Client: Which surface of this phage tail protein does my nanobody cover?

Target: MIEINGTQHEQFVWVDEFNYQAIAEQSERALNGAPHIEKTAIHVGRPITLQSQLESATIYKALFAHATSTLTDFTITIRGTVYQVMWDHSQQPVTGTPIAMYSDAEPEHFQDVTLKLKTV

Starting nanobody: EVQLVESGGGLVQPGGSLTLSCAASGFTFSHFFMAWYRQAPGKKRELVAGIDGEGYAFYDDSVKGRFTISRDNAKNSVYLQMNSLRAEDTAVYYCAREGLSPSPYGRSVWGQGTLVTVSS

The predicted pose of the binder on its target:
């Protein structure tokens, strides 16, 4: 279970937990010479991508609205570890594919819901 | 067993105010997204407002600025303050705990509802 801003979610998985290499991000900056490499690598901006295969429309809309209005940090908890994060607005921080029973009906669910966060 | 009990409905004049309450039991209340839905006769049940575990609230556009959702995690209660009531707000109002799993496998729990009638 992952906790997002005090609410527990069963279906989100941290999909890039083991794909992040802080040193690799420093290499992109090194193309311009690297006088400040260590400052940018230490503790800020680690991406955290959470993905759920299926969420209710209510939960999706709540996350979308939170991302739209919240420009400051908040917490998530993953396996008991608390992370201070912000929504990553350099990307679309909340995305998903709507599922509707009929073409003229509002969706009841969203599939492939993706949350893009970064550590602060 | 999970139970949600709504109260506070009644007859009110247009422009008036009303506070709905929902007492929750049988689960760890602070971990769940809570919501108010309403259903007018002949219409689909629709989301009115929702609130996450840390108190972030979001609203349907039709009630924004008039309704305020809040929660008291110490009392296992969620509230809906309704101001500037209009005839179109007439409906049965339902408290809901959003499921930890998505629908159709989601287990959203609903209360019995409380009737709000707005008429002169």
């Amino acid at each position: 279970m992952i906790e997002i801003n005090g609410t527990q979610h069963e279906q989100f998985v941290w999909v890039d937990e083991f794909n992040y290499q802080a040193i690799a991000e420093q290499s992109e900056r090194a193309l311009n010479g690297a006088p400040h490499i260590e400052k940018t690598a230490i503790h800020v901006g680690r991406p955290i991508t959470l993905q759920s295969q299926l969420e209710s429309a209510t939960i999706y809309k709540a996350l979308f609205a939170h991302a739209t209005s919240t420009l400051t940090d908040f917490t998530i908890t993953i396996r008991g570890t608390v992370y201070q994060v912000m929504w990553d607005h350099s990307q679309q921080p909340v995305t998903g594919t709507p599922i509707a029973m009929y073409s003229d009906a509002e969706p009841e669910h969203f599939q492939d819901v993706t949350l893009k966060l970064k550590t602060v | 067993e999970v139970q949600l009990v709504e109260s506070g409905g009644g007859l009110v004049q247009p422009g008036g105010s009303l506070t709905l309450s929902c007492a929750a039991s049988g689960f760890t209340f602070s971990h769940f997204f809570m919501a108010w839905y309403r259903q007018a006769p002949g219409k689909k049940r629709e989301l009115v407002a929702g609130i996450d575990g840390e108190g972030y609230a979001f609203y349907d556009d039709s009630v924004k600025g008039r309704f305020t959702i809040s929660r008291d995690n110490a009392k296992n209660s969620v509230y809906l303050q309704m101001n500037s009531l209009r005839a179109e707000d007439t409906a049965v109002y339902y408290c809901a705990r959003e499921g930890l799993s998505p629908s159709p496998y989601g287990r959203s729990v609903w209360g019995q509802g409380t009737l709000v009638t707005v008429s002169s």

Consultant: It covers a helix face, from target Thr58 to Ser69, and the strands and loops around target Asn5 to Gln11 and Leu54. Numbering is sequential along each chain, with no antibody scheme. All structures and outcomes here are computed, not measured.

Client: Is the nanobody's Glu54→Asn substitution predicted to enhance binding?

Consultant: No, predicted binding is unaltered. This CDR2 residue keeps its backbone hydrogen bond with target Asn5 and adds another bond to it, but stops touching target Gly6. The start remains the running best.

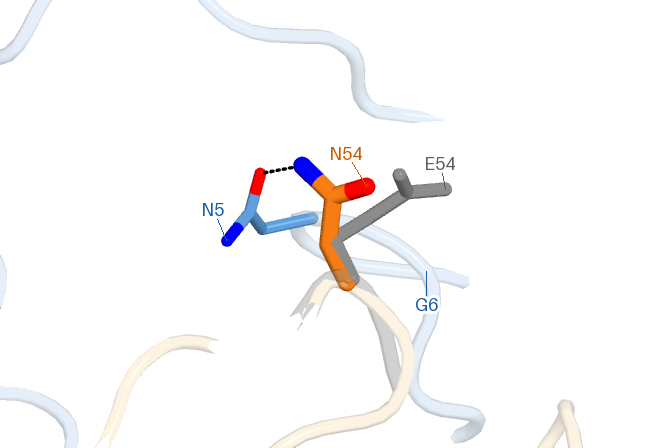
Glu54→Asn with the old side chain gray, the new one orange, and target Asn5 and Gly6 blue. The close-ups each come from a single predicted structure, whose polar contacts are dashed; the discussion ignores those that don't recur across predictions.

Client: I only have budget for variants expected to improve binding. Does Pro104→Glu qualify?

Consultant: It doesn't; predicted binding is flat. This CDR3 proline only grazes target Leu54 and His109, and glutamate finds no lasting partner. Proline stays.

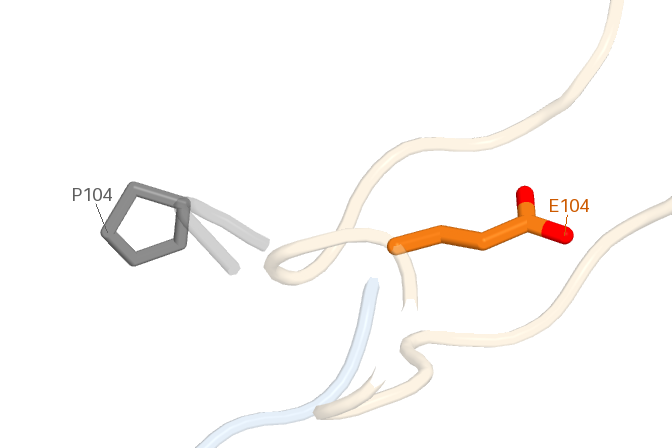
Pro104→Glu, with no target residue near enough to draw.

Client: Is Tyr56→Phe harmful or helpful to the modelled complex?

Consultant: Helpful, and it becomes the running best. Losing the hydroxyl removes hydrogen bonds to target Ser69 and the Ala65 backbone, but the ring still rests against target Ala65 and His66. Binder Glu98 also gains a hydrogen bond to target Ser56. Perhaps the hydroxyl's bonds do not repay the cost of shedding its water.

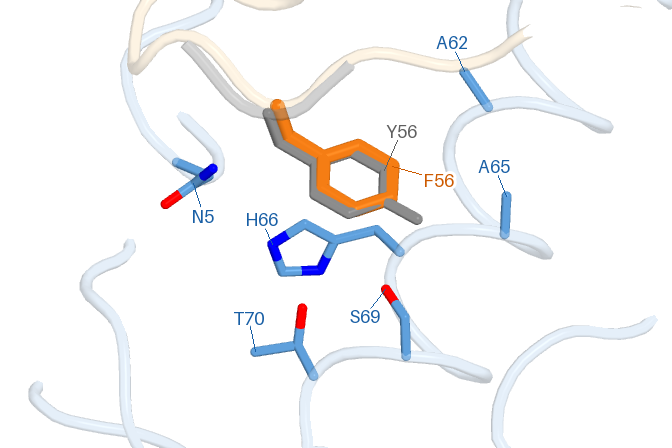
Tyr56→Phe beside target Ala65, His66 and Ser69.

Client: Is the variant with Gly53→Leu and Phe56→Val predicted to be the better binder?

Consultant: No, predicted far worse, so neither is kept. In the running best, the Gly53 backbone bonds to target Thr7 and binder Phe56 lies against the helix; the variant has no reliable placement. Crowding by leucine or loss of the ring could be responsible.

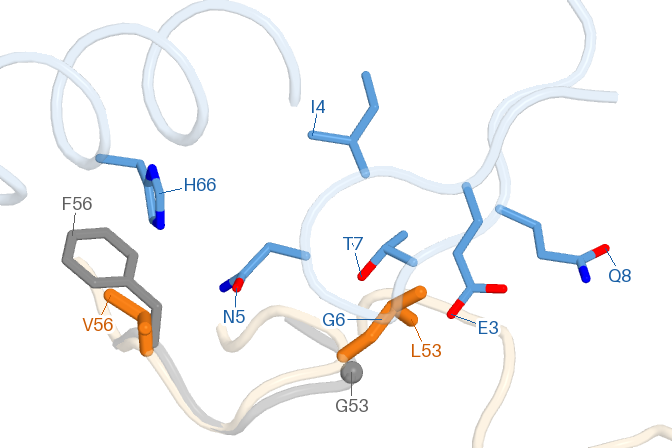
Gly53→Leu and Phe56→Val with target Asn5, Gly6, Thr7 and His66.

Client: Does Gly53→Arg with Ser101→Pro enhance predicted binding?

Consultant: No, it sharply reduces it, and both are dropped. No dependable complex emerges. Binder Ser101 only brushes target Glu10 and Gln11, but proline could distort CDR3, so I cannot single out arginine.

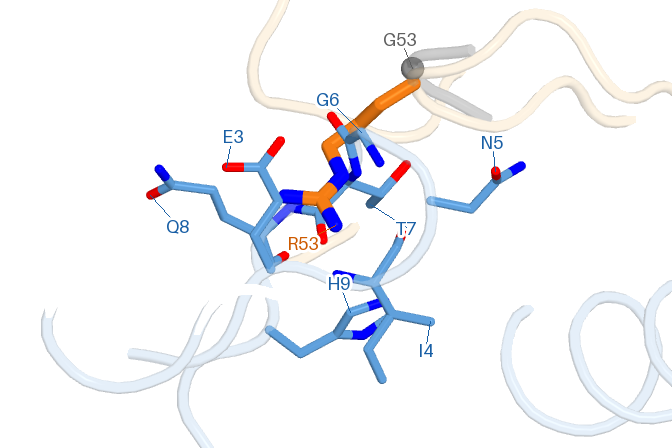
Gly53→Arg with target Asn5, Gly6, Thr7 and Gln8.

Client: Does Glu54→Gln earn a place in my budget?

Consultant: It doesn't; computed binding is flat, so glutamate stays. Glutamine still touches target Asn5 and Gly6, though without the backbone hydrogen bond. The negative charge appears dispensable.

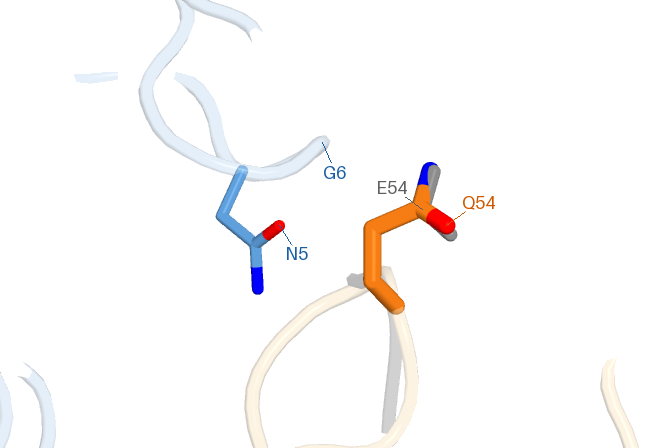
Glu54→Gln beside target Asn5 and Gly6.

Client: Is Leu100→Gly harmful or helpful?

Consultant: Neither; it is predicted roughly neutral and is not kept. Leucine in CDR3 leans on target Leu54 and Glu55, whereas glycine just skims target Glu10, and binder Glu98 loses its bond to target Ser56. Leucine's bulk seems to contribute little.

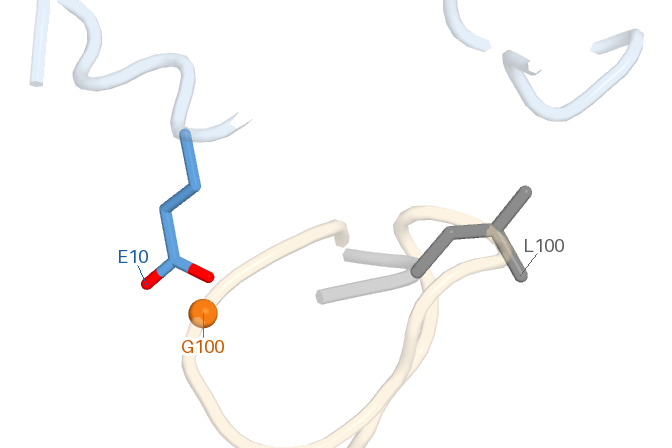
Leu100→Gly near target Glu10.

Client: Is Asp52→Gln with Glu98→Tyr predicted to bind better?

Consultant: No, predicted far worse, and both are discarded. Binder Asp52 hydrogen-bonds to target Asn5, while binder Glu98 bonds to target Ser56 and sits against Thr58 and Ile59. The larger replacements may disrupt those contacts, but the variant's position is too uncertain to tell.

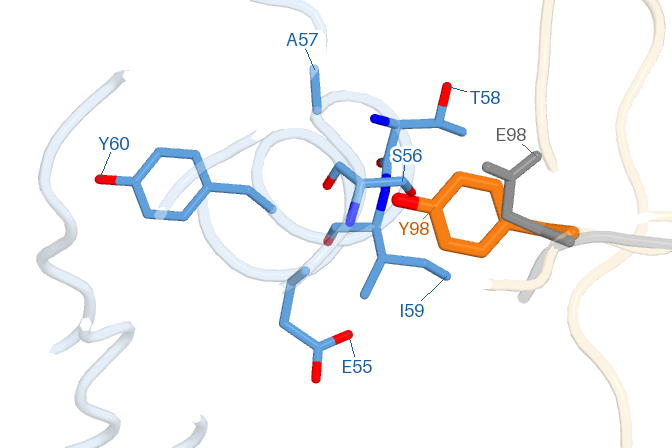
Glu98→Tyr with target Ser56, Thr58 and Ile59.

Client: Does Glu98→Val alone enhance modelled binding?

Consultant: No, it greatly reduces it, leaving no credible docking. Valine is short, branched and nonpolar, so it cannot reproduce glutamate's hydrogen bond to target Ser56. I infer that reach and polarity matter here. Glutamate stays.

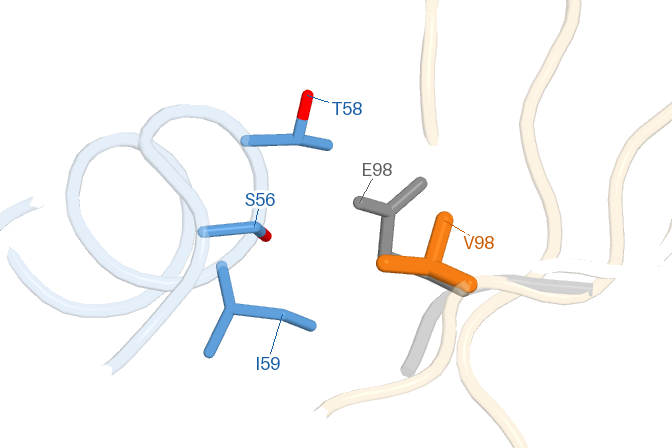
Glu98→Val with target Ser56, Thr58 and Ile59.

Client: Does Phe33→Leu qualify for funding?

Consultant: It qualifies; predicted binding goes up greatly, making this the running best. Phenylalanine in CDR1 contacts target Ile59 and Ala62, and leucine only Ile59. The contacts alone do not explain the gain; possibly a smaller hydrophobic side chain lets the helix seat more comfortably.

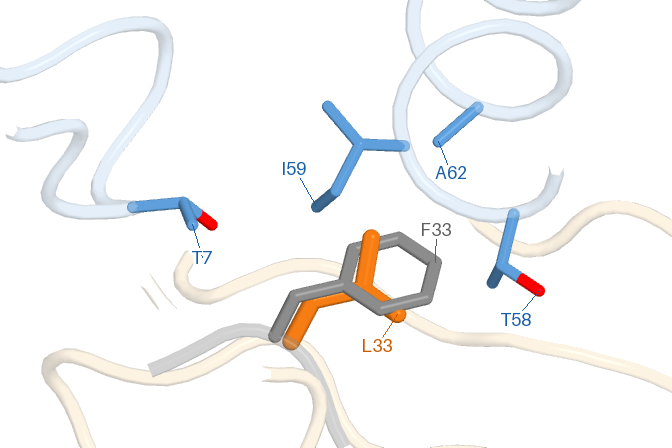
Phe33→Leu beside target Thr58, Ile59 and Ala62.

Client: On that background, is Glu54→Asn harmful or helpful?

Consultant: Neither; the prediction is roughly neutral. Asparagine again trades contact with target Gly6 for a hydrogen bond to Asn5, and binder Ser101 loses a bond to target Glu10. The running best stands.

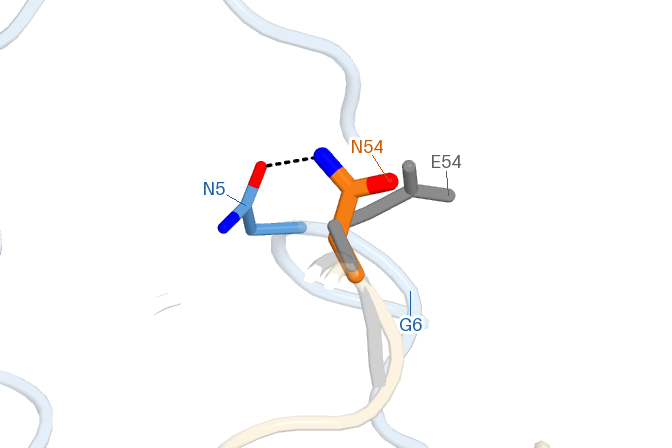
Glu54→Asn beside target Asn5 and Gly6.

Client: Is Gly53→Arg by itself predicted to be the better binder?

Consultant: No, predicted far worse, with no trustworthy bound arrangement. Arginine therefore does harm even without the proline substitution. Glycine's backbone bonds to target Thr7, probably leaving too little room for a long side chain. Glycine stays.

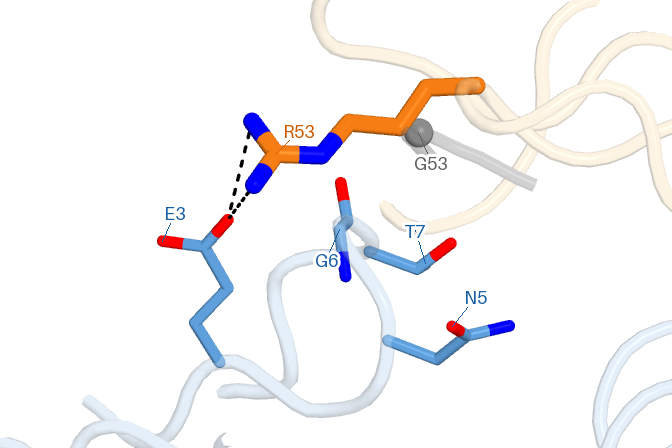
Gly53→Arg with target Glu3, Asn5, Gly6 and Thr7.

Client: Does Leu100→Ser enhance predicted binding?

Consultant: Yes, it enhances it and becomes the running best. Leucine, whose partners shift between models, here touches target Gln8 and Glu10. Serine hydrogen-bonds to target Glu55 and the Ser56 backbone, and its own backbone bonds to target Gln11. Binder Ser103 also gains a bond to target Glu10. A small hydroxyl side chain seems to anchor CDR3 in this polar patch.

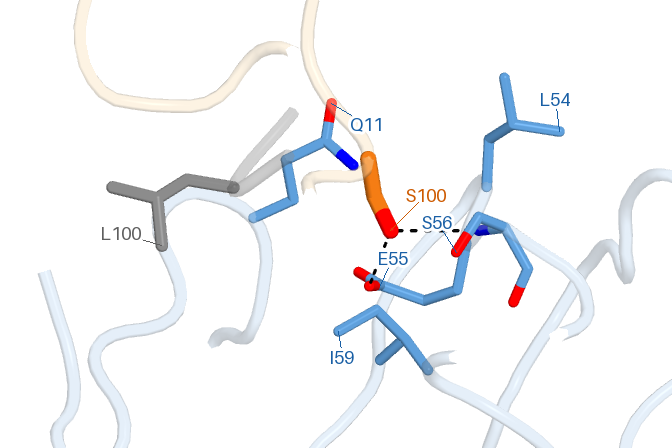
Leu100→Ser among target Gln11, Glu55 and Ser56.

Client: Is Phe56→His worth my budget?

Consultant: It isn't; expected binding goes down, so phenylalanine stays. Its ring covers target Ala65, His66 and Ser69, whereas the more polar histidine touches target Asn5 and His66. Binder Asp52 loses its bond to target Asn5 as binder Gly53 gains a backbone one. Together with the tyrosine result, this suggests the helix prefers a nonpolar ring.

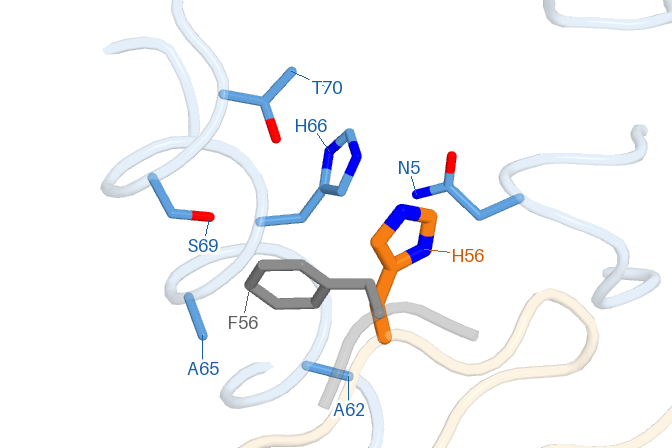
Phe56→His beside target Asn5, Ala65, His66 and Ser69.

Client: Is Ser100→Pro harmful or helpful?

Consultant: Harmful, by prediction, so serine stays. Proline has neither a hydroxyl nor a backbone NH, and simply rests against target Glu10. Serine's hydrogen bonds disappear, as do those from binder Ser101 and Ser103 to target Glu10, which likely explains the decline.

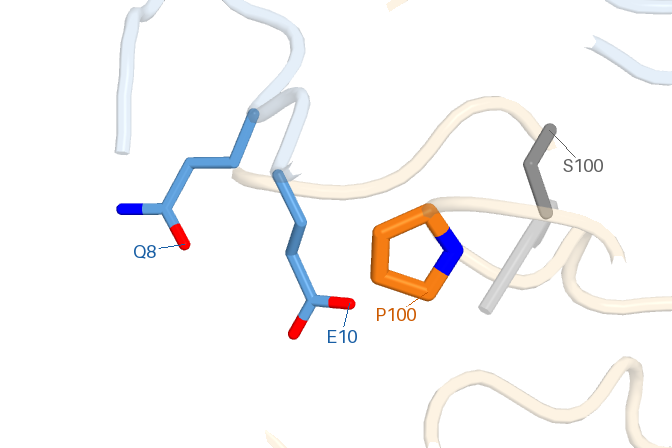
Ser100→Pro near target Gln8 and Glu10.

Client: Is the Gly53→Phe variant predicted to bind better?

Consultant: No, predicted far worse, and it is set aside. The nanobody cannot be placed with any certainty. The ring presumably crowds the spot where glycine's backbone meets target Thr7.

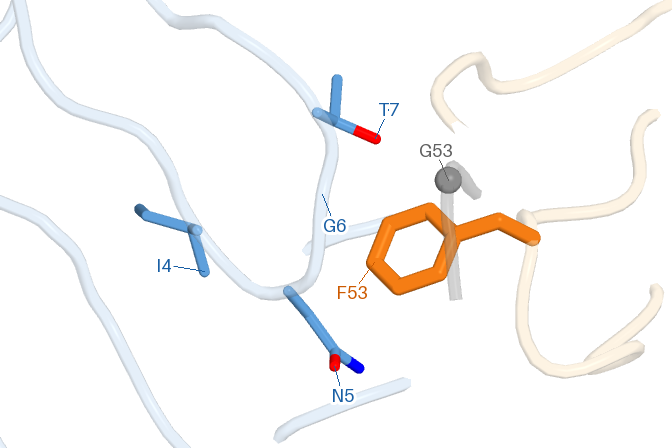
Gly53→Phe with target Ile4, Asn5, Gly6 and Thr7.

Client: Does Gly53→Ser enhance computed binding?

Consultant: No, it is essentially unaltered, so glycine stays. Serine keeps the backbone bond to target Thr7 and adds bonds to that residue and the target Gly6 backbone. However, binder Glu54 loses its backbone bond with target Asn5 and its contact with Gly6. A small residue apparently fits, with gains and losses cancelling.

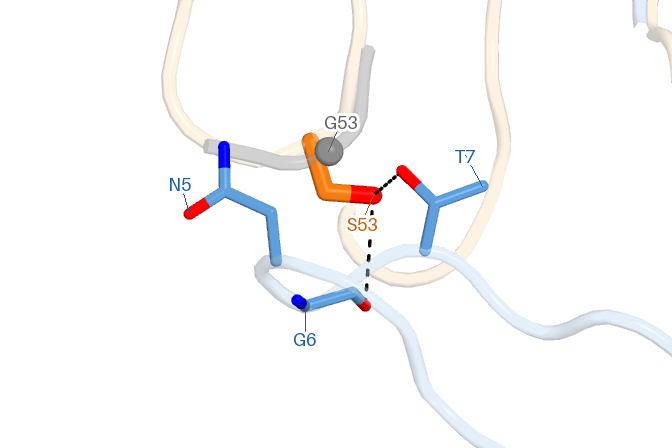
Gly53→Ser beside target Asn5, Gly6 and Thr7.

Client: Does Tyr105→Leu with Ser108→Arg qualify for my budget?

Consultant: It qualifies; predicted binding goes up, and both are kept. Tyrosine grazes target Glu10, and leucine grazes target Met1 and Glu10. Serine has no stable partner, while arginine lightly brushes target Ser56 and Thr58. Such faint contacts do not explain the gain, and neither substitution can be credited alone.

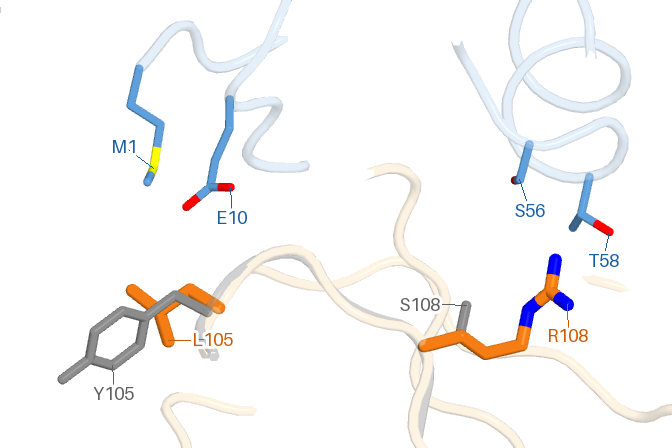
Tyr105→Leu and Ser108→Arg with target Met1, Glu10, Ser56 and Thr58.

Client: Which design is best overall?

Consultant: The one carrying Phe33→Leu, Tyr56→Phe, Leu100→Ser, Tyr105→Leu and Ser108→Arg. It is predicted to bind far better than the start, with a confidently modelled interface.

Final nanobody: EVQLVESGGGLVQPGGSLTLSCAASGFTFSHFLMAWYRQAPGKKRELVAGIDGEGFAFYDDSVKGRFTISRDNAKNSVYLQMNSLRAEDTAVYYCAREGSSPSPLGRRVWGQGTLVTVSS

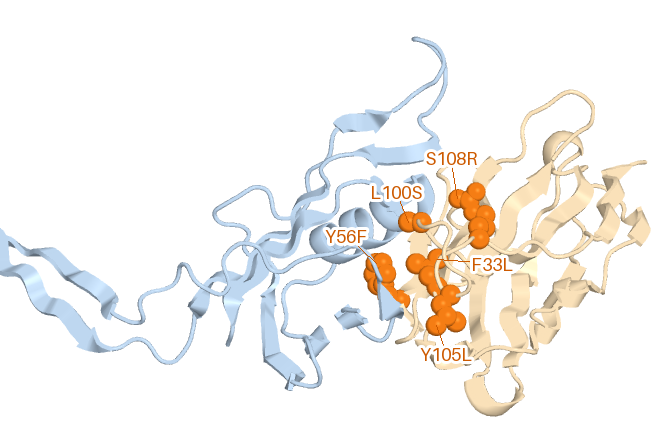
The whole final complex, with the target pale blue, the binder pale orange and side chains that differ from the start as orange spheres.

Client: So what does this target want from a binder?

Consultant: Along the helix, the predictions favor nonpolar side chains of suitable size: leucine over phenylalanine at binder position 33, against target Ile59, and phenylalanine over tyrosine or histidine at binder position 56. Binder Tyr37, Leu47 and Phe58 also meet the helix, while binder His31 bonds to target Gln8 and binder Lys44 forms a salt bridge with target Glu108, though no variant tests these.

On the polar strands and loops, they favor hydrogen bonding: binder Glu98 reaching target Ser56, binder Ser100 engaging target Gln11, Glu55 and Ser56, and binder Ser101 and Ser103 holding target Glu10. Binder Asp52 bonds to target Asn5, but is never changed alone. Binder position 53 does best small, as glycine or serine, while 54 accepts glutamate, glutamine or asparagine.

The predictions argue most strongly against bulk at binder position 53 and valine at 98, and also against proline at 100.